The target is a bacterial YdeI/OmpD-associated family protein: MVGSIVTVKANGRWDAAYESQKSATIPPDLAAALEQHEQAKQAFSQLDKTAQYAVFLPLLKATTAKSRTTQLQKAIAKLEAVR

The starting antibody Fv, numbered sequentially along each chain, is: VH: QVQLQESGAELVRPGASVKLSCKASGYTNRYSSLNWVKQRPGQGLEWIGNIFPILKMINYNQKFKDKATLTVDKSSNTAYIQLSSPTSEDSAVYYCTRHSKDDHYWGQGTTLTVSA VL: DIQLTQSPALMSASPGEKVTMTCSASSSSFFYYWYQQKPRSSPKPWIYLTSDLQSGVPARFSGSGSGTSYSLTISSMEAEDAATYYCQQTYELLATFGGGTKLELK

The predicted pose of the binder on its target:
């Protein structure tokens, strides 16, 4: 797991262009969900950084807890549908 | 040791659809993303679009949305770009690229010439 | 669309000289890459994720940047470094290239 901090700027764009490229931290709730979904975990670990960001970017952009939970479930489902 | 083998040079008439291919060999990662890049003679690089096959996602540069169709054949590990209604503006070298967890590969390029 | 402007479009450097070229983005992006291209050859991945060197890239190369401003630096120019360098950004799965900086040996 990468140990650096991802920061979201007030303008809604990710100010992760420098730090997250090298050391982006998987959102803790996604990391926890992946531990409970082995197929999704394996698929995620094989993605390049850009594809990994595509999986969790909707979580980072979510502004409510309900929205974030929905995006987490969608991320897991997408990864489990990988064949 | 991944090698990207692109199809050979093509000479086509205006309006005749053309399909270029890019086959990966050596090592294959089913989680790889694939990109296509255009370069006209003496010009810079233009990103056409990408495919993330395992995520079932395809994205296009808006400029090429009505020109290019990207597909992949998983069984042969081959990516394709189809160019509709080619004109002289489509004469260029077309590169495929393959990105995975730690690897980034470019093909040698396919020269497409659209005759008058 | 995020536009990338590379500066200068053309530059020359003598052997041993420090070289710096820039890539400016119209707005912040997530991932930045550099490619080296020599005549009649395909572009080669050179620097990924702003500052990580591809395997085989000489240690005299470095990349840096943040926000909308990125650079590629050669600490000491060598003849083999003469080439065109392209920056690329990726934001939410879409990518663009800069126009390139042609570096010539003086």
């Amino acid at each position: 797991m990468v140990g650096s901090i991802v920061t979201v700027k007030a303008n809604g764009r990710w100010d992760a262009a420098y730090e997250s490229q090298k050391s982006a931290t998987i959102p803790p709730d996604l990391a926890a969900a992946l531990e409970q979904h082995e197929q999704a975990k394996q698929a995620f670990s094989q993605l390049d950084k850009t594809a990994q960001y595509a999986v969790f970017l909707p979580l980072l952009k979510a502004t409510t807890a309900k929205s974030r939970t929905t995006q987490l479930q969608k991320a897991i489902a997408k990864l489990e549908a990988v064949r | 040791q991944v090698q990207l083998q692109e199809s050979g040079a093509e000479l086509v008439r205006p309006g005749a659809s053309v399909k270029l291919s890019c086959k990966a060999s050596g090592y294959t990662n089913r989680y790889s993303s694939l990109n296509w890049v255009k370069q006209r003679p003496g010009q810079g690089l233009e990103w056409i679009g990408n495919i993330f096959p395992i995520l079932k996602m395809i994205n296009y540069n808006q400029k090429f949305k009505d020109k290019a169709t990207l597909t992949v054949d998983k069984s042969s590990n081959t990516a394709y770009i189809q160019l509709s209604s080619p004109t002289s503006e489509d004469s260029a070298v077309y590169y495929c690229t393959r990105h995975s967890k730690d690897d980034h590969y470019w093909g040698q390029g396919t020269t497409l010439t659209v005759s008058a | 669309d995020i536009q990338l402007t590379q500066s200068p479009a053309l530059m020359s450097a003598s052997p041993g000289e420090k070289v710096t070229m820039t890539c400016s983005a119209s707005s912040s992006s997530f991932f930045y890459y550099w490619y080296q291209q020599k005549p009649r050859s395909s572009p080669k991945p050179w620097i990924y994720l702003t500052s990580d060197l591809q395997s085989g890239v000489p240690a005299r190369f470095s990349g840096s940047g943040s926000g909308t401003s990125y650079s590629l630096t050669i600490s000491s120019m060598e003849a083999e470094d003469a080439a065109t360098y392209y920056c690329q950004q990726t934001y939410e799965l879409l990518a663009t290239f800069g126009g390139g900086t042609k570096l010539e040996l003086k």

Every complex here is a computer model, so the binding outcomes are predictions rather than measurements.

## Neighbors in CDR-L3

We begin with VL Tyr91Trp/Glu92His. Tyr91 has no steady contact, while Glu92 rests against target Leu57 and forms a salt bridge with target Lys61. In this variant, the predicted bond with the target is weaker than in the starting design, which we keep. The model finds no reliable placement for the binder, so contacts cannot tell us why, though the new rings may be hard to accommodate.

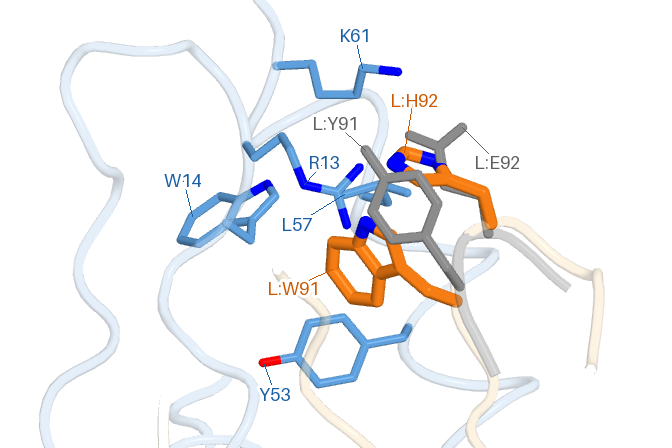
VL Tyr91Trp/Glu92His is overlaid on the earlier pose near target Tyr53, Leu57 and Lys61, with old side chains gray, new ones orange and target residues blue. The close-ups each come from a single predicted structure, whose polar contacts are dashed; some don't hold up in repeat predictions, and the text doesn't count them.

## A histidine and a phenylalanine

Next comes VH His99Ser with VL Phe30Asp. His99, in CDR-H3, grazes target Asp48. Phe30, in CDR-L1, leans on target Leu57 and hydrogen-bonds through its backbone to target Gln21. The binder bearing these swaps is predicted to outperform the starting design by far, and becomes the best design so far.

The binder repositions. Ser99 hydrogen-bonds to Asp48, while Asp30 only brushes target Lys22. VH Phe52 and Leu55 gain packing on target Thr50 and Ala54 respectively, and VH Lys101 makes a backbone-to-backbone bond with target Gln46. A small hydroxyl plausibly suits the Asp48 carboxylate, but either swap could drive the gain.

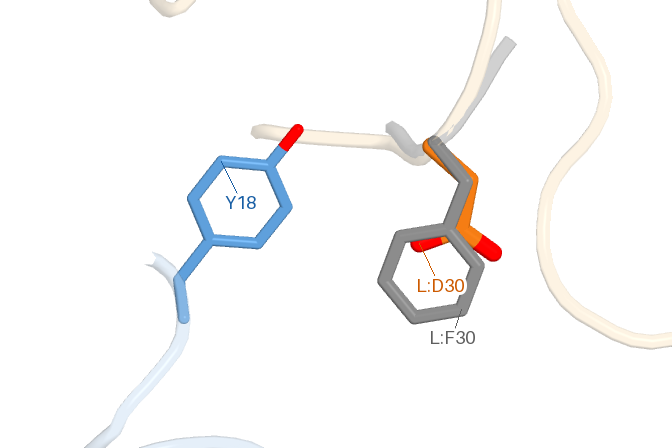
VL Phe30Asp is shown near target Tyr18, with the old binder overlaid on the new pose.

## The two CDR3 loops

Now take VH Lys101Asn with VL Glu92Gly. Lys101 packs against target Gln46 besides bonding to its backbone, and Glu92 now lies against target Tyr53. For this variant, the interface is predicted to bind worse, so we drop both swaps.

In a shifted pose, Asn101 merely skims target Asp48 and Lys49, and Gly92 skims target Tyr53 and Leu57. VL Asp30 gains a hydrogen bond to target Ser20, but the Gln46 bond is gone, as is one from VH Ser33 to Asp48. Those losses may explain the drop.

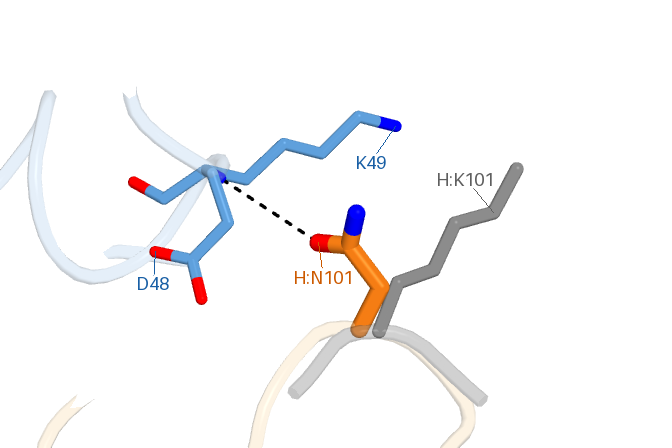
VH Lys101Asn is shown beside target Asp48 and Lys49.

## CDR-H2 and the light chain

We combine VH Ile54Leu/Lys56Asp with VL Phe31Thr/Glu92Asp. In CDR-H2, Ile54 packs on target Leu47 and Lys56 has no lasting partner. Phe31 touches target Lys49, and Glu92 touches target Tyr53. Introduced together, the swaps improve the predicted affinity, and all are carried forward.

The pose moves, bringing Leu54 against target Leu79. Asp56 stays free, and Thr31 and Asp92 make only glancing contact. VL Asp30 now hydrogen-bonds to target Ser20 and packs on target Lys22. Leucine's branching may fit this hydrophobic spot better, although we cannot separate the swaps.

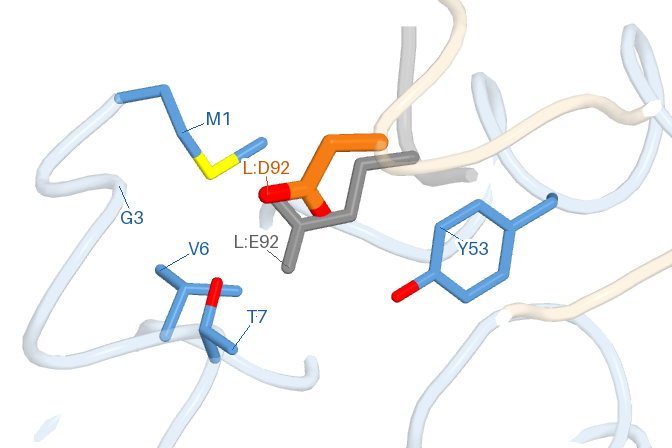
VL Glu92Asp is shown near target Val6, Thr7 and Tyr53.

## Moving tyrosines around

Consider VH Tyr31Met/Met57Val with VL Asp92Tyr/Leu93Tyr. Tyr31, in CDR-H1, covers target Ala43 and Gln46, and Met57 meets target Ala54. Asp92 grazes target Tyr53, while Leu93 nestles against target Tyr53, Ala54 and Leu57. The predicted bond is far weaker than in the best design so far, and we keep none of this.

No trustworthy pose emerges. Perhaps altering several packing residues at once is too much, with the new tyrosines crowding a helix face that leucine fits.

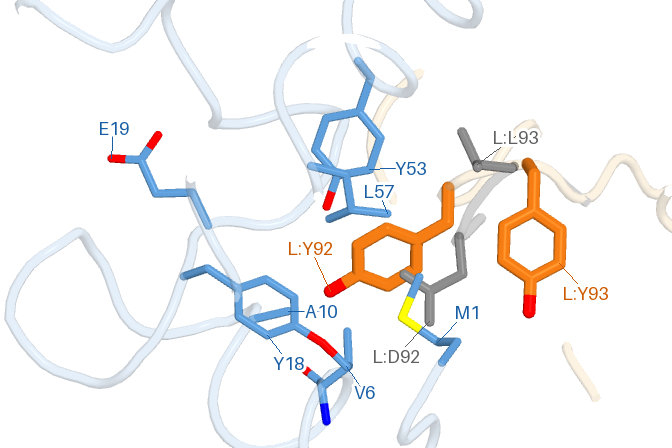
VL Asp92Tyr/Leu93Tyr is overlaid on the earlier pose near target Tyr18, Tyr53 and Leu57.

## Similar side chains

Here we have VH Phe52Tyr/Leu54Ile with VL Asp30Glu/Tyr91His. Phe52 lies on target Thr50 and Ala51, and Leu54 on target Leu79. Asp30 engages target Ser20 and Lys22, and Tyr91 brushes target Gln21. This binder is predicted to fall far short of the best design so far, and is set aside.

As the pose shifts, Tyr52 keeps only Ala51, Ile54 moves to target Leu47 and Val82, Glu30 keeps only Lys22, and His91 grazes Ser20. VH Ser33 and Ser99 both release target Asp48, and VH Lys101 loses its backbone bond to target Gln46. Modest chemical changes can apparently dislodge a whole polar network.

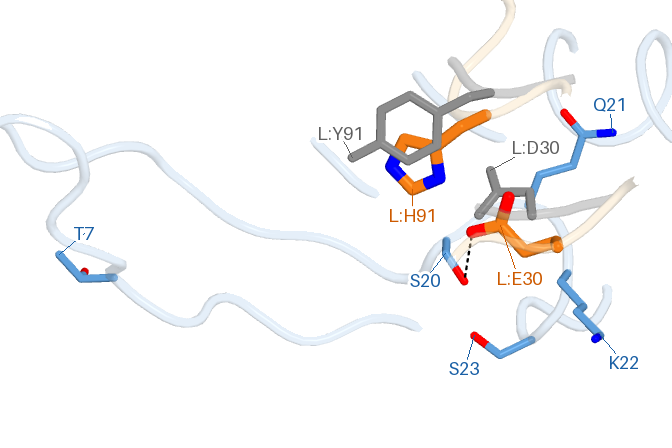
VL Asp30Glu/Tyr91His is shown beside target Ser20, Gln21 and Lys22.

## CDR-H1 and the target's tail

We turn to VH Arg30Ile/Tyr31Phe. Arg30 packs on the target's terminal Arg83 and hydrogen-bonds to its backbone, while Tyr31 covers target Ala43 and Gln46. The modelled interface binds no differently, so the best design so far stands.

Phe31 preserves the ring's contacts, and it joins Ile30 and VH Leu54 on target Val82. Hydrophobic packing may offset the lost bond, and the tyrosine hydroxyl looks dispensable.

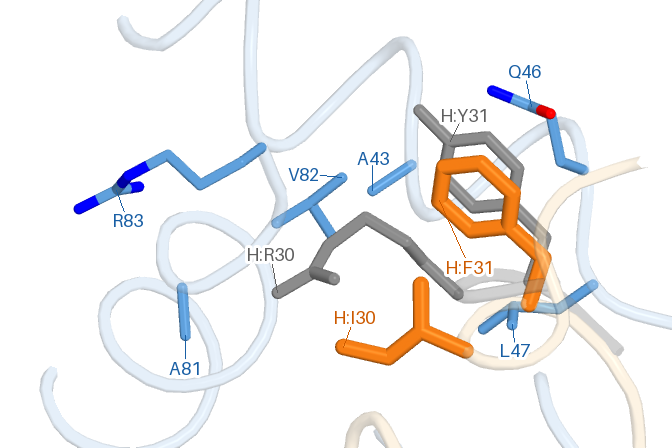
VH Arg30Ile/Tyr31Phe is shown with target Ala43, Gln46, Val82 and Arg83.

## CDR-H2 against the helix

Now try VH Phe52Lys/Met57Val. Phe52 covers target Thr50 and Ala51, and Met57 reaches target Ala54. These swaps severely compromise the predicted affinity, and we discard them.

Lys52 touches the same residues, but Val57 loses steady contact, and VH Leu55 trades target Ala54 and Lys78 for Ala51. A charged, flexible chain probably covers this largely nonpolar patch poorly, and valine may be too short.

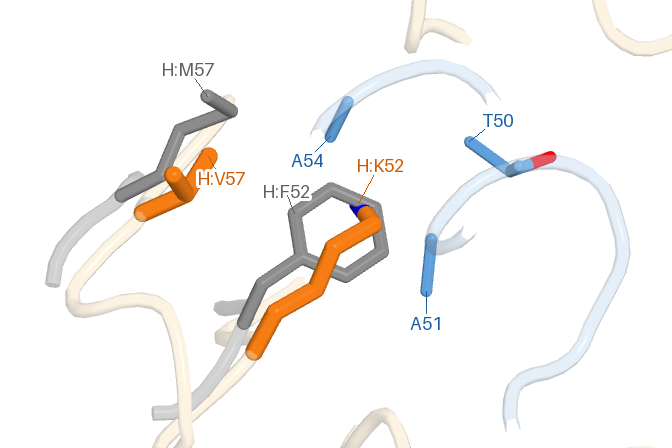
VH Phe52Lys/Met57Val is shown against target Thr50, Ala51 and Ala54.

## An isomer and a glycine

Next is VH Leu34Ile with VL Asp92Gly. Leu34, in CDR-H1, has no steady target contact, and Asp92 just reaches target Tyr53. The predicted bond is stronger, and this becomes the best design so far.

Ile34 also stays off the target, Gly92 only brushes target Thr50 and Tyr53, and some peripheral packing disappears. The contacts do not explain the gain; the loops may simply settle better. Glycine's appearance here suggests that Lys101Asn was the trouble in their earlier pairing.

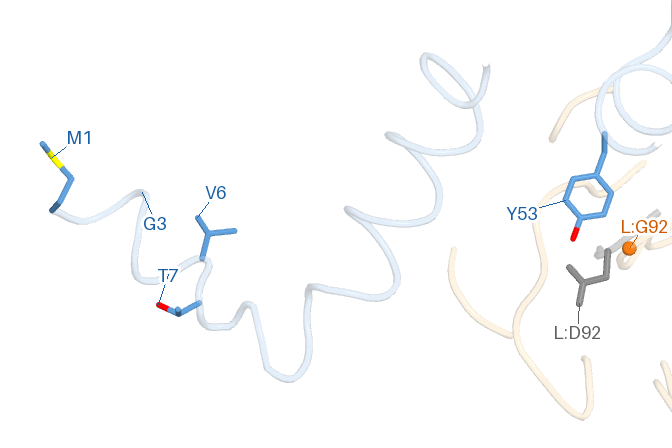
VL Asp92Gly is shown near target Val6, Thr7 and Tyr53.

## Polar contacts of the heavy chain

We pair VH Ser33Ile/Lys101Asn. Ser33 hydrogen-bonds to target Asp48, and Lys101 holds target Gln46 by packing and a backbone bond. This binder is predicted to underperform the best design so far, so neither swap stays.

In a new pose, Ile33 packs on target Thr50. Asn101 hydrogen-bonds to target Gln21 and Thr50, and VH Asp56 forms a salt bridge with target Lys78. These additions apparently cannot repay the lost Asp48 and Gln46 bonds, or VH Leu54 leaving target Leu79.

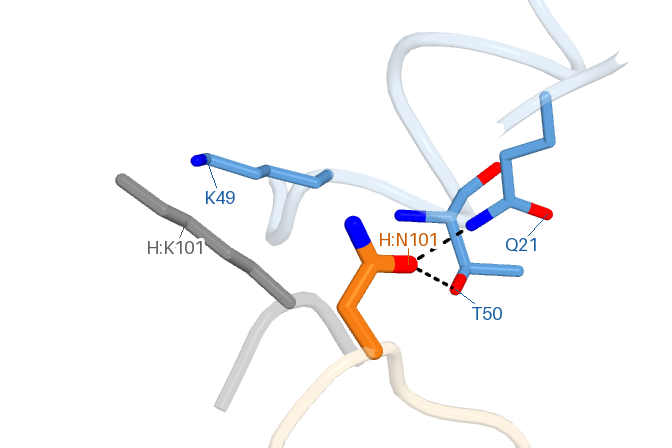
VH Lys101Asn is shown with target Gln21, Lys49 and Thr50.

## Light-chain threonines

Now for VL Thr31Phe/Thr50Ile. Thr31 has no lasting contact, and Thr50, in CDR-L2, grazes target Lys22. The interface is predicted to bind about as well as before, and we keep the threonines.

The pose shifts and Phe31 packs on target Lys22 and Lys49, while Ile50 has no steady partner. Resting a ring on flexible lysines probably earns little.

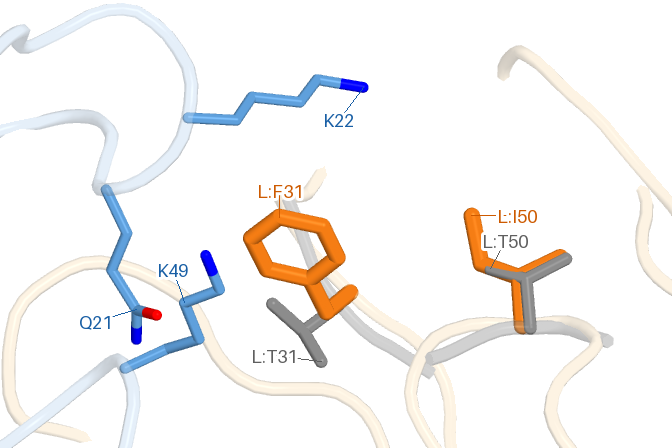
VL Thr31Phe/Thr50Ile is shown near target Gln21, Lys22 and Lys49.

## An isoleucine in each chain

We recombine VH Ser33Ile with VL Thr50Ile. The serine bonds to target Asp48, and the threonine brushes target Lys22. Together these swaps compromise the predicted affinity, and we leave them behind.

Ile33 packs on target Thr50 and Ala51, Ile50 stays free, and the shifted binder again loses the contact between VH Leu54 and target Leu79. Since Ile50 was just tolerated, suspicion falls on Ile33, which cannot offer Asp48 a hydroxyl.

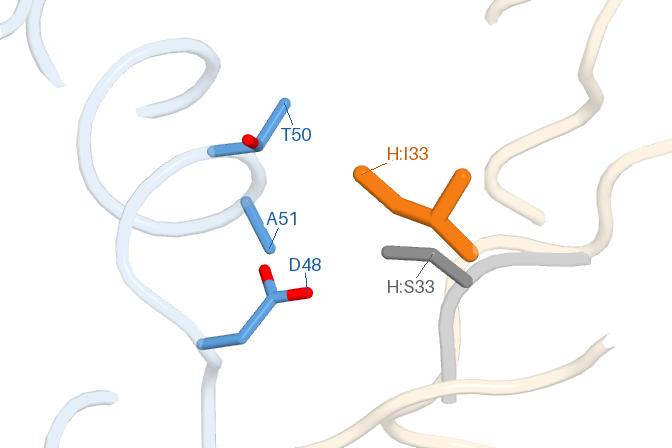
VH Ser33Ile is shown with target Asp48, Thr50 and Ala51.

## CDR-L1 and CDR-L3

Take VL Thr31Phe/Ala95Ser, where neither old residue steadily touches the target. The predicted bond is about as strong as in the best design so far, which we retain.

Ser95 stays out of contact, Phe31 packs on target Gln21 and Lys49, and VL Asp30 bonds to the backbone of target Lys22. Again, extra contact along this edge seems to count for little.

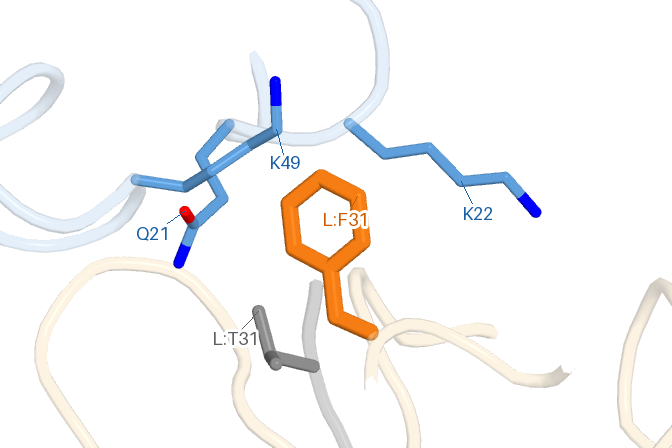
VL Thr31Phe is shown beside target Gln21, Lys22 and Lys49.

## Across the heavy-chain loops

Consider VH Arg30Gly/Tyr31Lys/Phe52His/Ser99Gly. Arg30 now bonds to the backbone of target Ala81, and Ser99 to target Asp48. Tyr31 covers target Ala43 and Gln46, while Phe52 spans target Thr50, Ala51 and Ala54. This binder is predicted to do far worse, and we reject it.

The model cannot place it with confidence. Removing hydrogen bonds while making both packing residues more polar probably leaves too little grip.

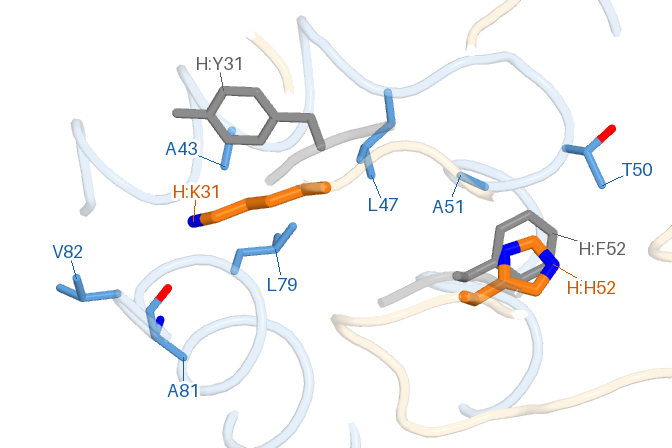
VH Tyr31Lys/Phe52His is overlaid on the earlier pose near target Ala43, Leu47, Thr50 and Ala51.

## Tyrosines and glutamines

We combine VH Ser33Tyr/Lys101Gln with VL Ser29Tyr/Leu49Gln. Ser33 bonds to target Asp48, and Lys101 to the backbone of target Gln46. Ser29 has no steady contact, and Leu49 skims target Lys22 and Lys49. The modelled interface binds far worse, so these swaps go too.

Tyr33 still bonds to Asp48, Gln101 packs on it, Tyr29 meets target Ser20, and Gln49 is free. But the binder shifts, losing the Gln46 bond, the VH Ser99 bond to Asp48 and the VH Leu54 contact with target Leu79. A hydroxyl on so large a side chain may push its neighbors out of place.

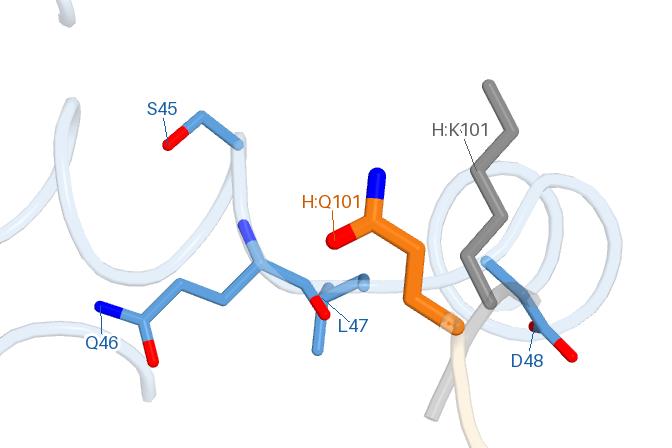
VH Lys101Gln is shown beside target Gln46, Leu47 and Asp48.

## What the target wants

The best design overall carries VH Leu34Ile/Ile54Leu/Lys56Asp/His99Ser and VL Phe30Asp/Phe31Thr/Glu92Gly. It is predicted to bind far better than the start, with a moderately confident interface.

Its sequence is: VH: QVQLQESGAELVRPGASVKLSCKASGYTNRYSSINWVKQRPGQGLEWIGNIFPLLDMINYNQKFKDKATLTVDKSSNTAYIQLSSPTSEDSAVYYCTRSSKDDHYWGQGTTLTVSA VL: DIQLTQSPALMSASPGEKVTMTCSASSSSDTYYWYQQKPRSSPKPWIYLTSDLQSGVPARFSGSGSGTSYSLTISSMEAEDAATYYCQQTYGLLATFGGGTKLELK

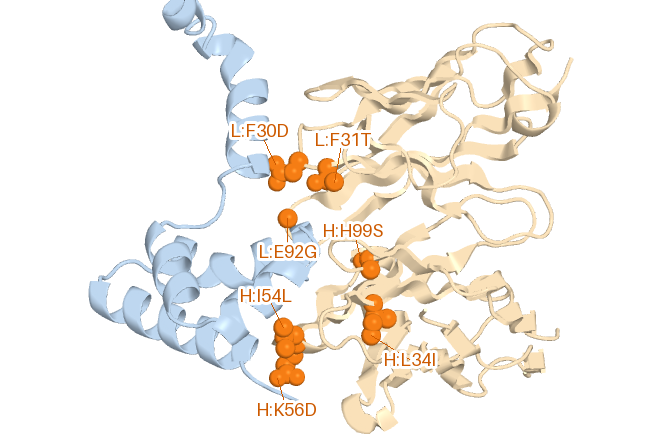
The whole final complex shows the target in pale blue and the binder in pale orange, with side chains that differ from the start as orange spheres.

The predictions favor small hydroxyls at VH 33 and 99 bonding to target Asp48, and lysine at VH 101 with its backbone paired to target Gln46. Around these, they favor an aromatic ring at VH 31 over target Ala43 and Gln46, and phenylalanine at VH 52 over target Thr50, Ala51 and Ala54. Aliphatic side chains complete the surface: VH Leu54 on target Leu79, VH Leu55 and Met57 around target Ala54, and VL Leu93 on target Tyr53, Ala54 and Leu57. VH 30 and VL 31 look permissive, and VL 92 needs no side chain.

Because the swaps always came in groups, these preferences are inferences. The predictions argue against bulk at VH 33, rings at VL 92, polar replacements for VH Phe52, and new contacts gained at the cost of the bonds to target Asp48 and Gln46.